# Reading an Antibody Interface One Mutation at a Time

The target is thiamine-phosphate synthase from Deferribacterales.

Target sequence: MCSKYRQKISHYLKLYLILETDMLKIPLEEFIPQVVSGGVTAIQLRDKKLTAKQRYENGLKIKEFIKDKDIMITVNDRLDLALALEIDAIHVGVKDIPPYVIKELYPDILVGYSCNNFEDLEVAEKSKVSYIGVGPAFLTSTKDDLRPLIGPDGIKEIISKTDIPSVAIGGINLQNCHQLVDTGVKGVAVSSEICRSPNPYETAKKFREFFP

Starting binder, an antibody Fv with heavy (H:) and light (L:) chains, each numbered sequentially: VH: EVQLQESGPSLVKPSQTLSLTCSVTGDSVTDEAWSWIRKFPGNKLEYMGYIAKSGDTLYHPSLKSRISITRDTSKNQYYLQLNSVTTEDTATYYCASLLGDVWGAGTTVTVSS VL: DIVLTQSPATLSVTPGDSVSLSCRASQSIGTNLHWYQQKSHESPRLLIKYASTLESGIPSRFSGSGSGTDFTLSINSVETEDFGMYFCQQIYTQIITFGGGTKLEIK

Co-folded model of the target and the binder:
Amino acid sequence: MCSKYRQKISHYLKLYLILETDMLKIPLEEFIPQVVSGGVTAIQLRDKKLTAKQRYENGLKIKEFIKDKDIMITVNDRLDLALALEIDAIHVGVKDIPPYVIKELYPDILVGYSCNNFEDLEVAEKSKVSYIGVGPAFLTSTKDDLRPLIGPDGIKEIISKTDIPSVAIGGINLQNCHQLVDTGVKGVAVSSEICRSPNPYETAKKFREFFP
Amino acid sequence: EVQLQESGPSLVKPSQTLSLTCSVTGDSVTDEAWSWIRKFPGNKLEYMGYIAKSGDTLYHPSLKSRISITRDTSKNQYYLQLNSVTTEDTATYYCASLLGDVWGAGTTVTVSS
Amino acid sequence: DIVLTQSPATLSVTPGDSVSLSCRASQSIGTNLHWYQQKSHESPRLLIKYASTLESGIPSRFSGSGSGTDFTLSINSVETEDFGMYFCQQIYTQIITFGGGTKLEIK
């Protein structure tokens, strides 16, 4: 059975939260309702510093908080966690299990892929991924690996070569987000600017206004 | 609150290696990206390079053959090594967060025989 | 490398004057330009992010404008504590560069 998100993927990319729970300034049970009410359309479970058990337990809580909401939930990198949580969407990058392997093993799972250049885009196209994250858009201190910064112009260039729905990622904040509106992306992926916000509702709302 | 403090020698002889330490408090050295920046006597600033959260480094191309930035998680410090210094390396050296919102006080290093 | 050219090199003014400092980039950088102030014997202080966004705690007499290649830092009614060096910085590429600086000094 195909993932239910596939029919509306462009909608789910409008405001894509990359969740790092160690950045939160308020409890998770308060945070998630605020960002959902603010206009978040997708949540990626990342938390690379946590144990698999901790990520699983947090995933269950987040699923419960959004169970009656139209929100795409994805798991970063860990196919085993996606399966254990019964989440039918995963996001992977160049260092993770290749997207074509995931699709071969589980044809119905929705796969998103990180693209920094045209070689990555070729992998995404051949693997028939459902969306791509394109970046890094801007300099950021919170990125785990150091891929070449491509900026809004580089993002626009990559997107011009594909019909795959795309979300911009990397260093996005409220001051630079406007530079991404005309690139052809469906939305933006945001981590620290929302996760560290003392008012996640207002911050999410402001981001969503760029991609109504 | 994050604070940065540079330490190291104030005088280094030509051809030697300049070694500086930045002590980080209020944050883990592995949770952010950290940079070294220097200011020459003529008030010119140079961004020397940085160490990313992953431990990967990026250096200004003009320094790439001589520079090394490393860190020590147990001491919560990161380091600058600049090999084969000349008098043109005389500057005030700053540690800073990658995005420039936090700076150390700076340490002046003179390269002289 | 992206070269940032600041002008004038030195600007002599009387407190109360309004001034504009220029930074020109060797290629388009969008709005990926920061402004720093450095007073004597102090570390640089971030003033303006992304060409026009005032950093928290910075007086409203400071403002920034521009995009592409031409950027301006404006100080409305210079105060005595404003004298010092001003630098622009581009963060469009991973090879981060600064402008040569403008010295704001008392006339």

All structures and outcomes here are computed, not measured, so experiments could show different effects on binding.

## 1. H:p.Leu58Val with L:p.Thr31Gly

The first trial changes two residues of the starting design, which serves as the first parent. H:Leu58, in CDR-H2, packs against target Leu146. L:Thr31, in CDR-L1, hydrogen-bonds to target Gln179.

Modeling suggests that, upon H:p.Leu58Val and L:p.Thr31Gly together, the binder loses much of its affinity for the target. The parent stays. The model finds no reliable placement for either new residue, so there are no new contacts to compare. Valine is a smaller apolar residue than leucine, and glycine has no side chain to replace threonine's hydroxyl; either loss could contribute, and the trial cannot separate them.

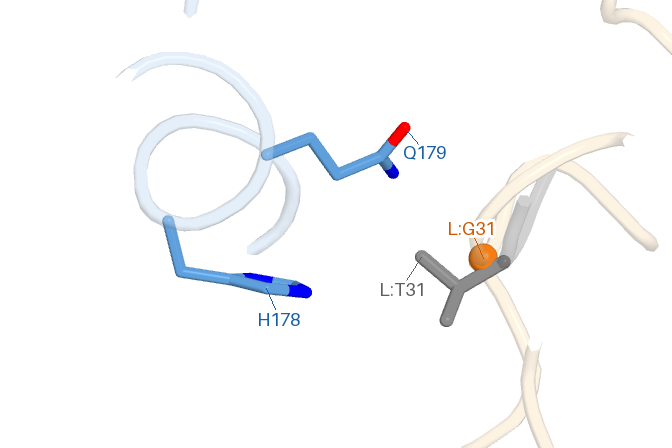
Close-up of L:p.Thr31Gly near target His178 and Gln179, with the old side chain in gray, the new one in orange and target residues in blue. Dashes in these pictures mark polar contacts in a single prediction; some don't hold up in repeat predictions, and the text doesn't count them.

## 2. H:p.Ala33Val

H:Ala33 sits in CDR-H1, where its small methyl group packs on target Ser141. The mutation keeps the residue apolar but makes it larger.

H:p.Ala33Val in the binder is expected to raise affinity for the target, and the mutated design becomes the parent. H:Val33 now touches target Lys143 as well as Ser141, and its backbone hydrogen-bonds with the backbone of Ser141. L:Thr31 and L:Tyr50 gain hydrogen bonds to target His178 and Asn173, while H:Leu98 and H:Leu99 lose their packing on target Leu139. The likely benefit is valine's larger apolar surface.

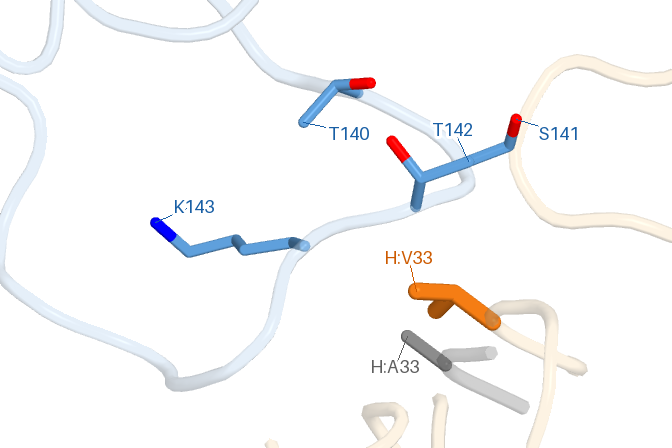
Close-up of H:p.Ala33Val with target Thr140, Ser141, Thr142 and Lys143.

## 3. H:p.Leu98Ser

In the parent, H:Leu98 of CDR-H3 packs on target Thr140 and Ser141. The mutation swaps a bulky apolar side chain for a small polar one.

Computed for H:p.Leu98Ser: much weaker binding to the target. The parent is unchanged. The new serine has no dependable modelled position. A plausible reason is that serine offers too little apolar surface to replace leucine's packing.

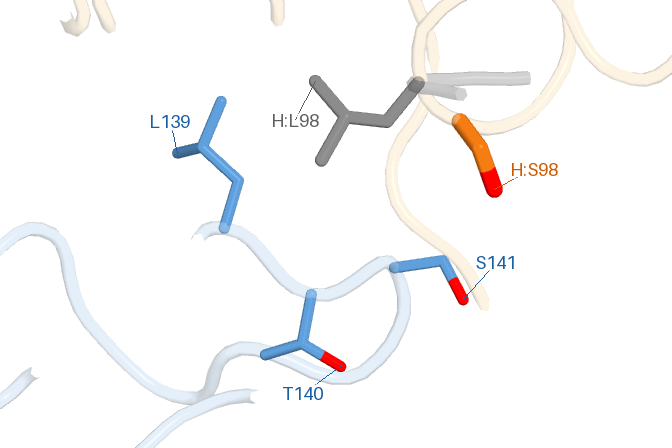
Close-up of H:p.Leu98Ser, with the variant laid onto the earlier design's pose, and target Leu139, Thr140 and Ser141.

## 4. H:p.Leu58Lys

This trial returns to H:Leu58 in CDR-H2, which in the current parent only grazes target Leu146. Lysine brings a long side chain with a positive charge.

With H:p.Leu58Lys, the binder may well, by prediction, bind the target far less avidly. The mutation is not carried forward. No trustworthy pose emerges for the lysine. Its charge probably fits poorly beside the apolar Leu146.

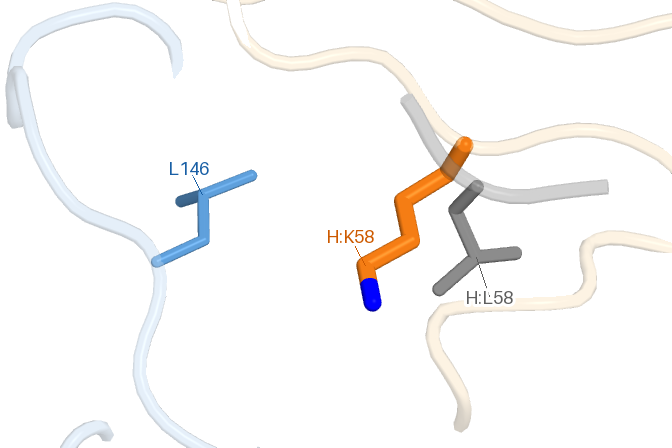
Close-up of H:p.Leu58Lys with target Leu146.

## 5. H:p.Tyr50Ile

H:Tyr50, also in CDR-H2, packs its aromatic side chain on target Leu146. Isoleucine is apolar too, but lacks the ring and the hydroxyl.

There is reason to expect, from the model, that H:p.Tyr50Ile makes binding to the target much weaker. The parent stands. Yet H:Ile50 still packs on Leu146, so the listed contacts do not explain so large a drop. Losing the aromatic ring may matter in ways they do not capture.

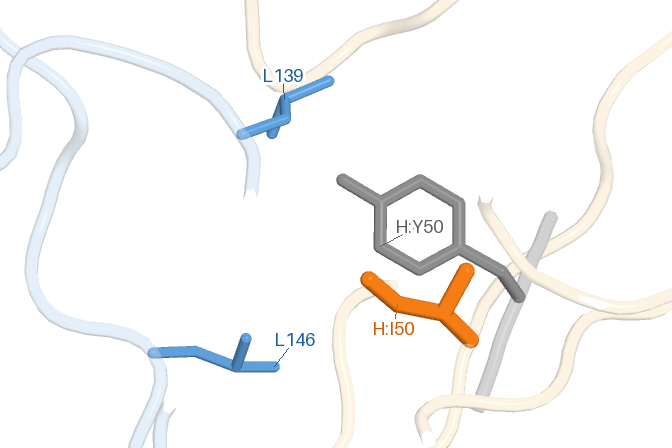
Close-up of H:p.Tyr50Ile with target Leu139 and Leu146.

## 6. H:p.Ala52Val

H:Ala52 lies in CDR-H2 and packs on target Leu146. As at position 33, the mutation enlarges a small apolar side chain.

H:p.Ala52Val / the target: favorable, by prediction. This design is the new parent. H:Val52 reaches target Lys143, Asp144 and Asp145 while keeping Leu146, and H:Leu58 now packs on Leu146 too. In exchange, H:Leu98 loses its packing on Ser141, and L:Gln94 loses a hydrogen bond to the backbone of target Arg147. The added apolar bulk probably accounts for the broader contact.

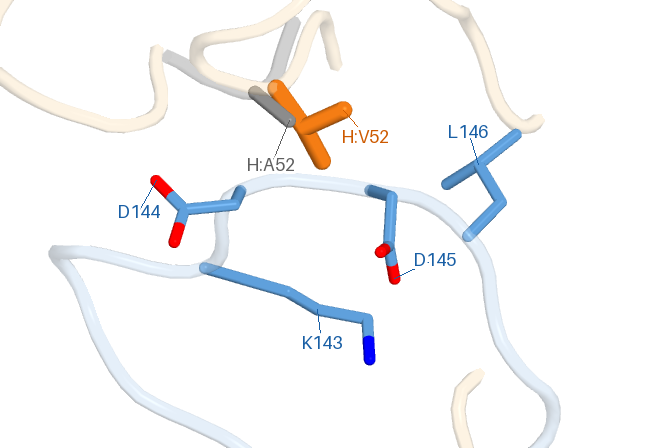
Close-up of H:p.Ala52Val with target Lys143, Asp144, Asp145 and Leu146.

## 7. H:p.Leu98Pro

H:Leu98 is changed again, this time to proline, whose ring makes the backbone rigid. In the parent, the leucine lightly touches target Leu139, Thr140 and Ser141.

Modeling suggests that, upon H:p.Leu98Pro, the binder loses much of its affinity for the target. The parent remains in place. The proline keeps no steady contact with the target. Neighbors partly compensate: H:Leu99 packs on Leu139, and L:Gln94 hydrogen-bonds to target Lys143. Proline's rigidity and shorter reach are a likely cause.

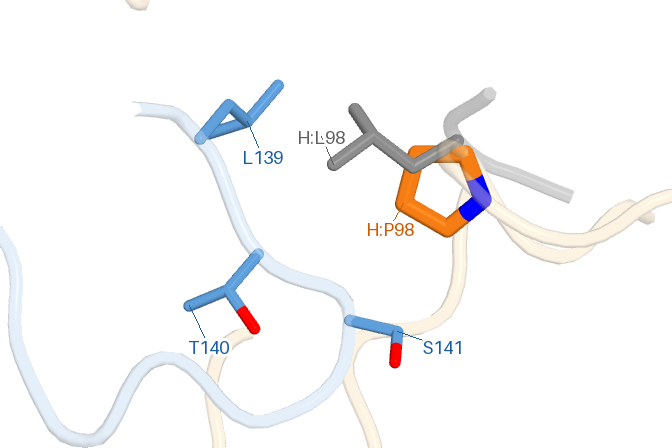
Close-up of H:p.Leu98Pro with target Leu139, Thr140 and Ser141.

## 8. H:p.Leu99Arg

Next to it in CDR-H3, H:Leu99 makes slight contact with the same three target residues, Leu139, Thr140 and Ser141. Arginine is longer and positively charged.

H:p.Leu99Arg in the binder is expected to lower affinity for the target by a wide margin. The parent is kept. The model cannot place the arginine with confidence. A charged group probably suits the surroundings of Leu139 poorly.

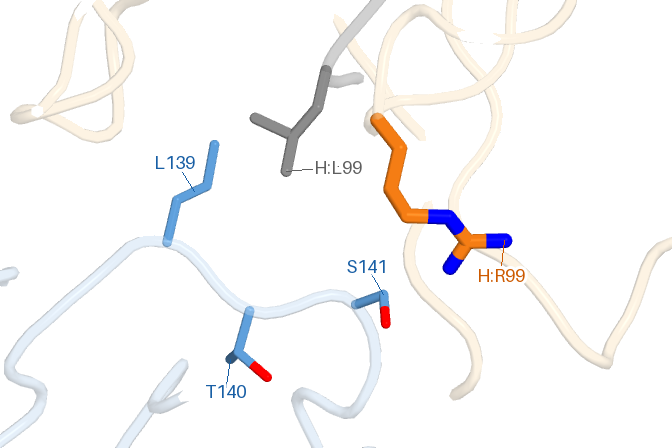
Close-up of H:p.Leu99Arg with target Leu139, Thr140 and Ser141.

## 9. H:p.Val52Ser

H:Val52, introduced in trial 6, packs on target Lys143, Asp144, Asp145 and Leu146. Serine is smaller and polar.

Computed for H:p.Val52Ser: much weaker binding to the target. Valine stays in the parent. H:Ser52 touches only Leu146. H:Tyr50 gains packing on that leucine, but H:Leu58 loses its own, and H:Val33 no longer packs on Lys143. Serine probably lacks the apolar surface this spot rewards.

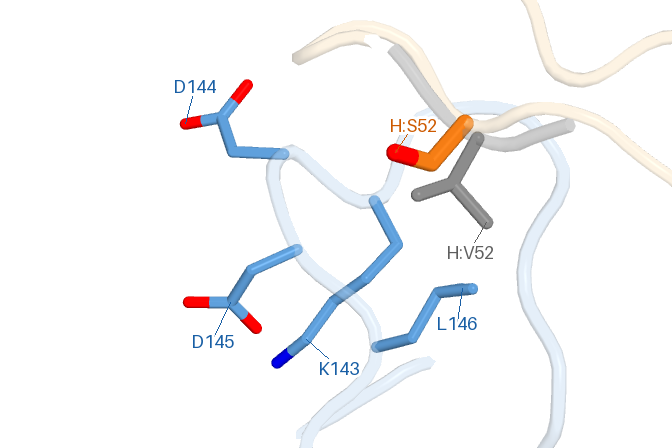
Close-up of H:p.Val52Ser with target Lys143, Asp144, Asp145 and Leu146.

## 10. H:p.Val52Arg

The same valine, with the same four target neighbors, is now replaced by a large, positively charged residue.

With H:p.Val52Arg, the binder may well, by prediction, bind the target far less avidly. The parent does not change. The arginine gets no reliable pose. Attraction to Asp144 and Asp145 might have been hoped for, but the side chain is probably too bulky here.

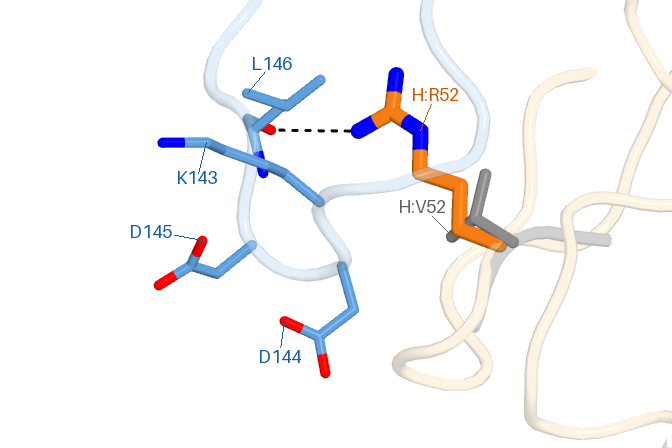
Close-up of H:p.Val52Arg with target Lys143, Asp144, Asp145 and Leu146.

## 11. L:p.Ile91Pro

On the light chain, L:Ile91 of CDR-L3 makes only marginal contact with target Leu139. Proline is also apolar, but more rigid.

There is reason to expect, from the model, that L:p.Ile91Pro makes binding to the target weaker. The parent is retained. L:Pro91 makes the same marginal contact, and H:Leu98 even gains packing on Leu139, Thr140 and Ser141. The contacts therefore do not explain the result.

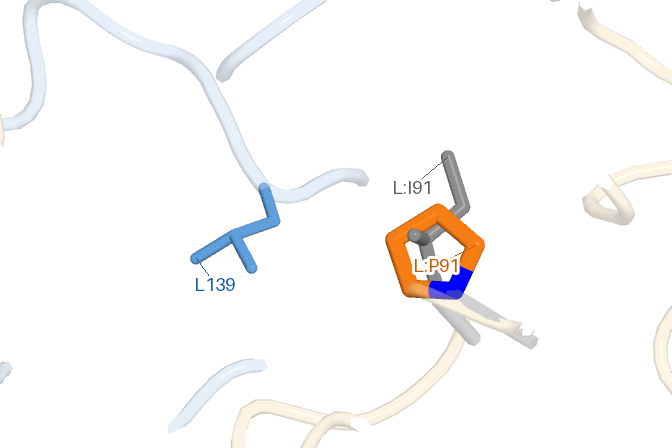
Close-up of L:p.Ile91Pro with target Leu139.

## 12. H:p.Glu32Ser with L:p.Asn32Gln

H:Glu32, in CDR-H1, forms a salt bridge with target Arg196 and a hydrogen bond to Ser141. L:Asn32, in CDR-L1, packs on target Phe138 and hydrogen-bonds to Gln179.

H:p.Glu32Ser with L:p.Asn32Gln / the target: strongly unfavorable, by prediction. Neither mutation is kept. H:Ser32 just brushes Ser141, while L:Gln32 preserves both of the asparagine's contacts. Loss of the negative charge facing Arg196 is the likelier cause, though the pair was not tested separately.

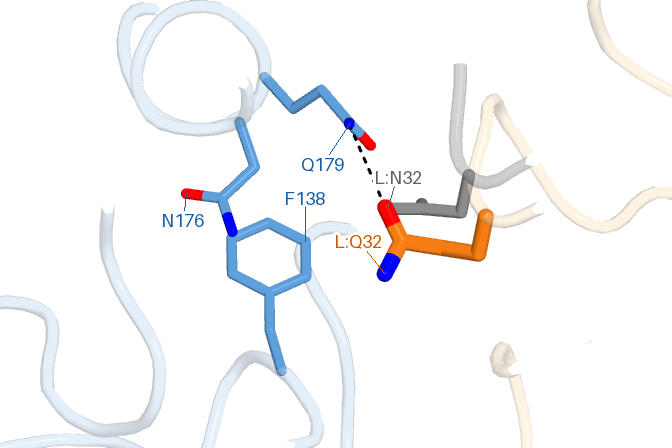
Close-up of L:p.Asn32Gln with target Phe138, Asn176 and Gln179.

## 13. L:p.Tyr92Ser with L:p.Ile96Pro

Both residues belong to CDR-L3. L:Tyr92 lightly touches target Leu149, Pro152 and Asp153, while L:Ile96 packs on Leu139.

Modeling suggests that, upon L:p.Tyr92Ser and L:p.Ile96Pro together, the binder gains affinity for the target. The double mutant becomes the parent. L:Ser92 keeps only a faint touch on Leu149, and L:Pro96 still packs on Leu139. H:Leu99 gains packing on Leu139, and L:Gln94 now hydrogen-bonds to the backbone of Leu146 and Arg147 instead of Leu149. These shifts may help, but the credit cannot be divided.

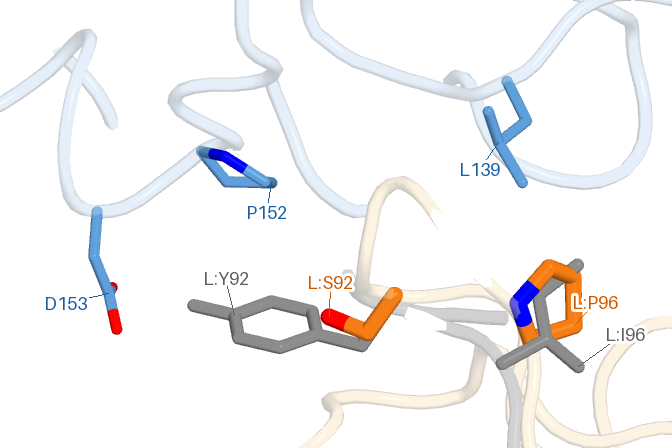
Close-up of L:p.Tyr92Ser and L:p.Ile96Pro with target Leu139, Pro152 and Asp153.

## 14. H:p.Val33Asn

H:Val33, from trial 2, packs on target Ser141 and Lys143 and makes a backbone-to-backbone hydrogen bond with Ser141. Asparagine is polar.

H:p.Val33Asn in the binder is expected to lower affinity for the target. Valine is kept. The asparagine side chain gains hydrogen bonds to the backbone of Thr140, Ser141 and Lys143, and the backbone bond survives, but packing on Lys143 is lost. The new polar contacts probably do not repay the lost apolar ones.

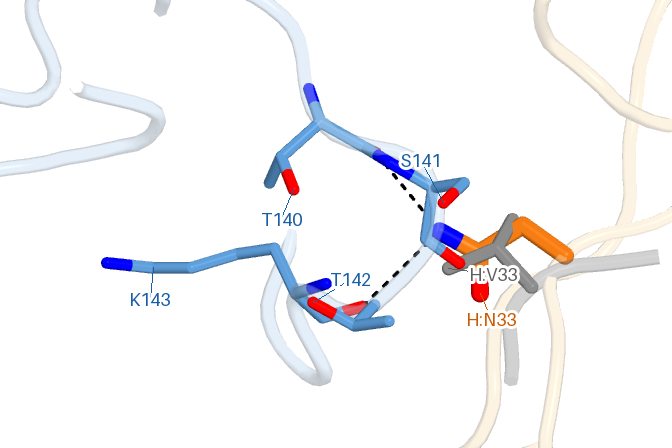
Close-up of H:p.Val33Asn with target Thr140, Ser141, Thr142 and Lys143.

## The best design

The best design is the parent left after trial 14. It carries H:p.Ala33Val, H:p.Ala52Val, L:p.Tyr92Ser and L:p.Ile96Pro, and is predicted to bind far better than the start.

Final binder sequence: VH: EVQLQESGPSLVKPSQTLSLTCSVTGDSVTDEVWSWIRKFPGNKLEYMGYIVKSGDTLYHPSLKSRISITRDTSKNQYYLQLNSVTTEDTATYYCASLLGDVWGAGTTVTVSS VL: DIVLTQSPATLSVTPGDSVSLSCRASQSIGTNLHWYQQKSHESPRLLIKYASTLESGIPSRFSGSGSGTDFTLSINSVETEDFGMYFCQQISTQIPTFGGGTKLEIK

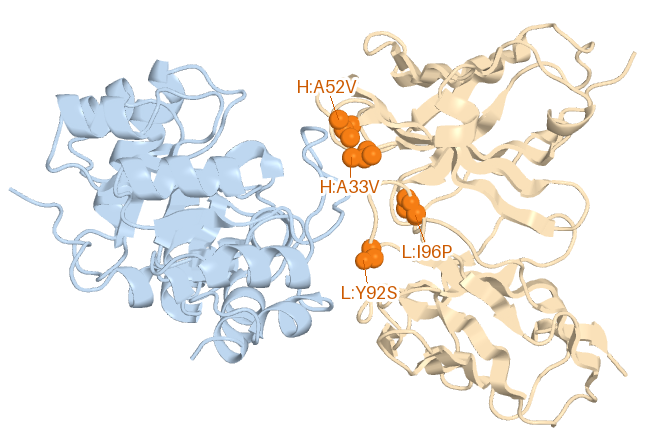
The whole final complex, with the target in pale blue, the binder in pale orange and the side chains that differ from the start as orange spheres.

## What this target wants from a binder

The predictions favor a mid-sized apolar side chain at H:33 and H:52, facing target residues 141 to 146. Valine beats alanine at both; asparagine at 33, and serine or arginine at 52, are best avoided.

Around target Leu139 and Leu146, they favor keeping H:Leu98, H:Leu99, H:Leu58 and H:Tyr50. Avoid serine or proline at 98, arginine at 99, lysine at 58 and isoleucine at 50. Valine at 58 is doubtful, having been tried only alongside L:p.Thr31Gly.

A negative charge at H:32 seems worth keeping opposite target Arg196, though its loss was tested only in a pair. H:Asp31 and H:Lys53 form modelled salt bridges with Lys49 and Asp144, but neither was mutated.

On the light chain, the predictions favor isoleucine over proline at 91, and serine at 92 with proline at 96 as a pair. L:Thr31, L:Asn32 and L:Gln94 supply polar contacts that look worth preserving, though no trial isolates their value.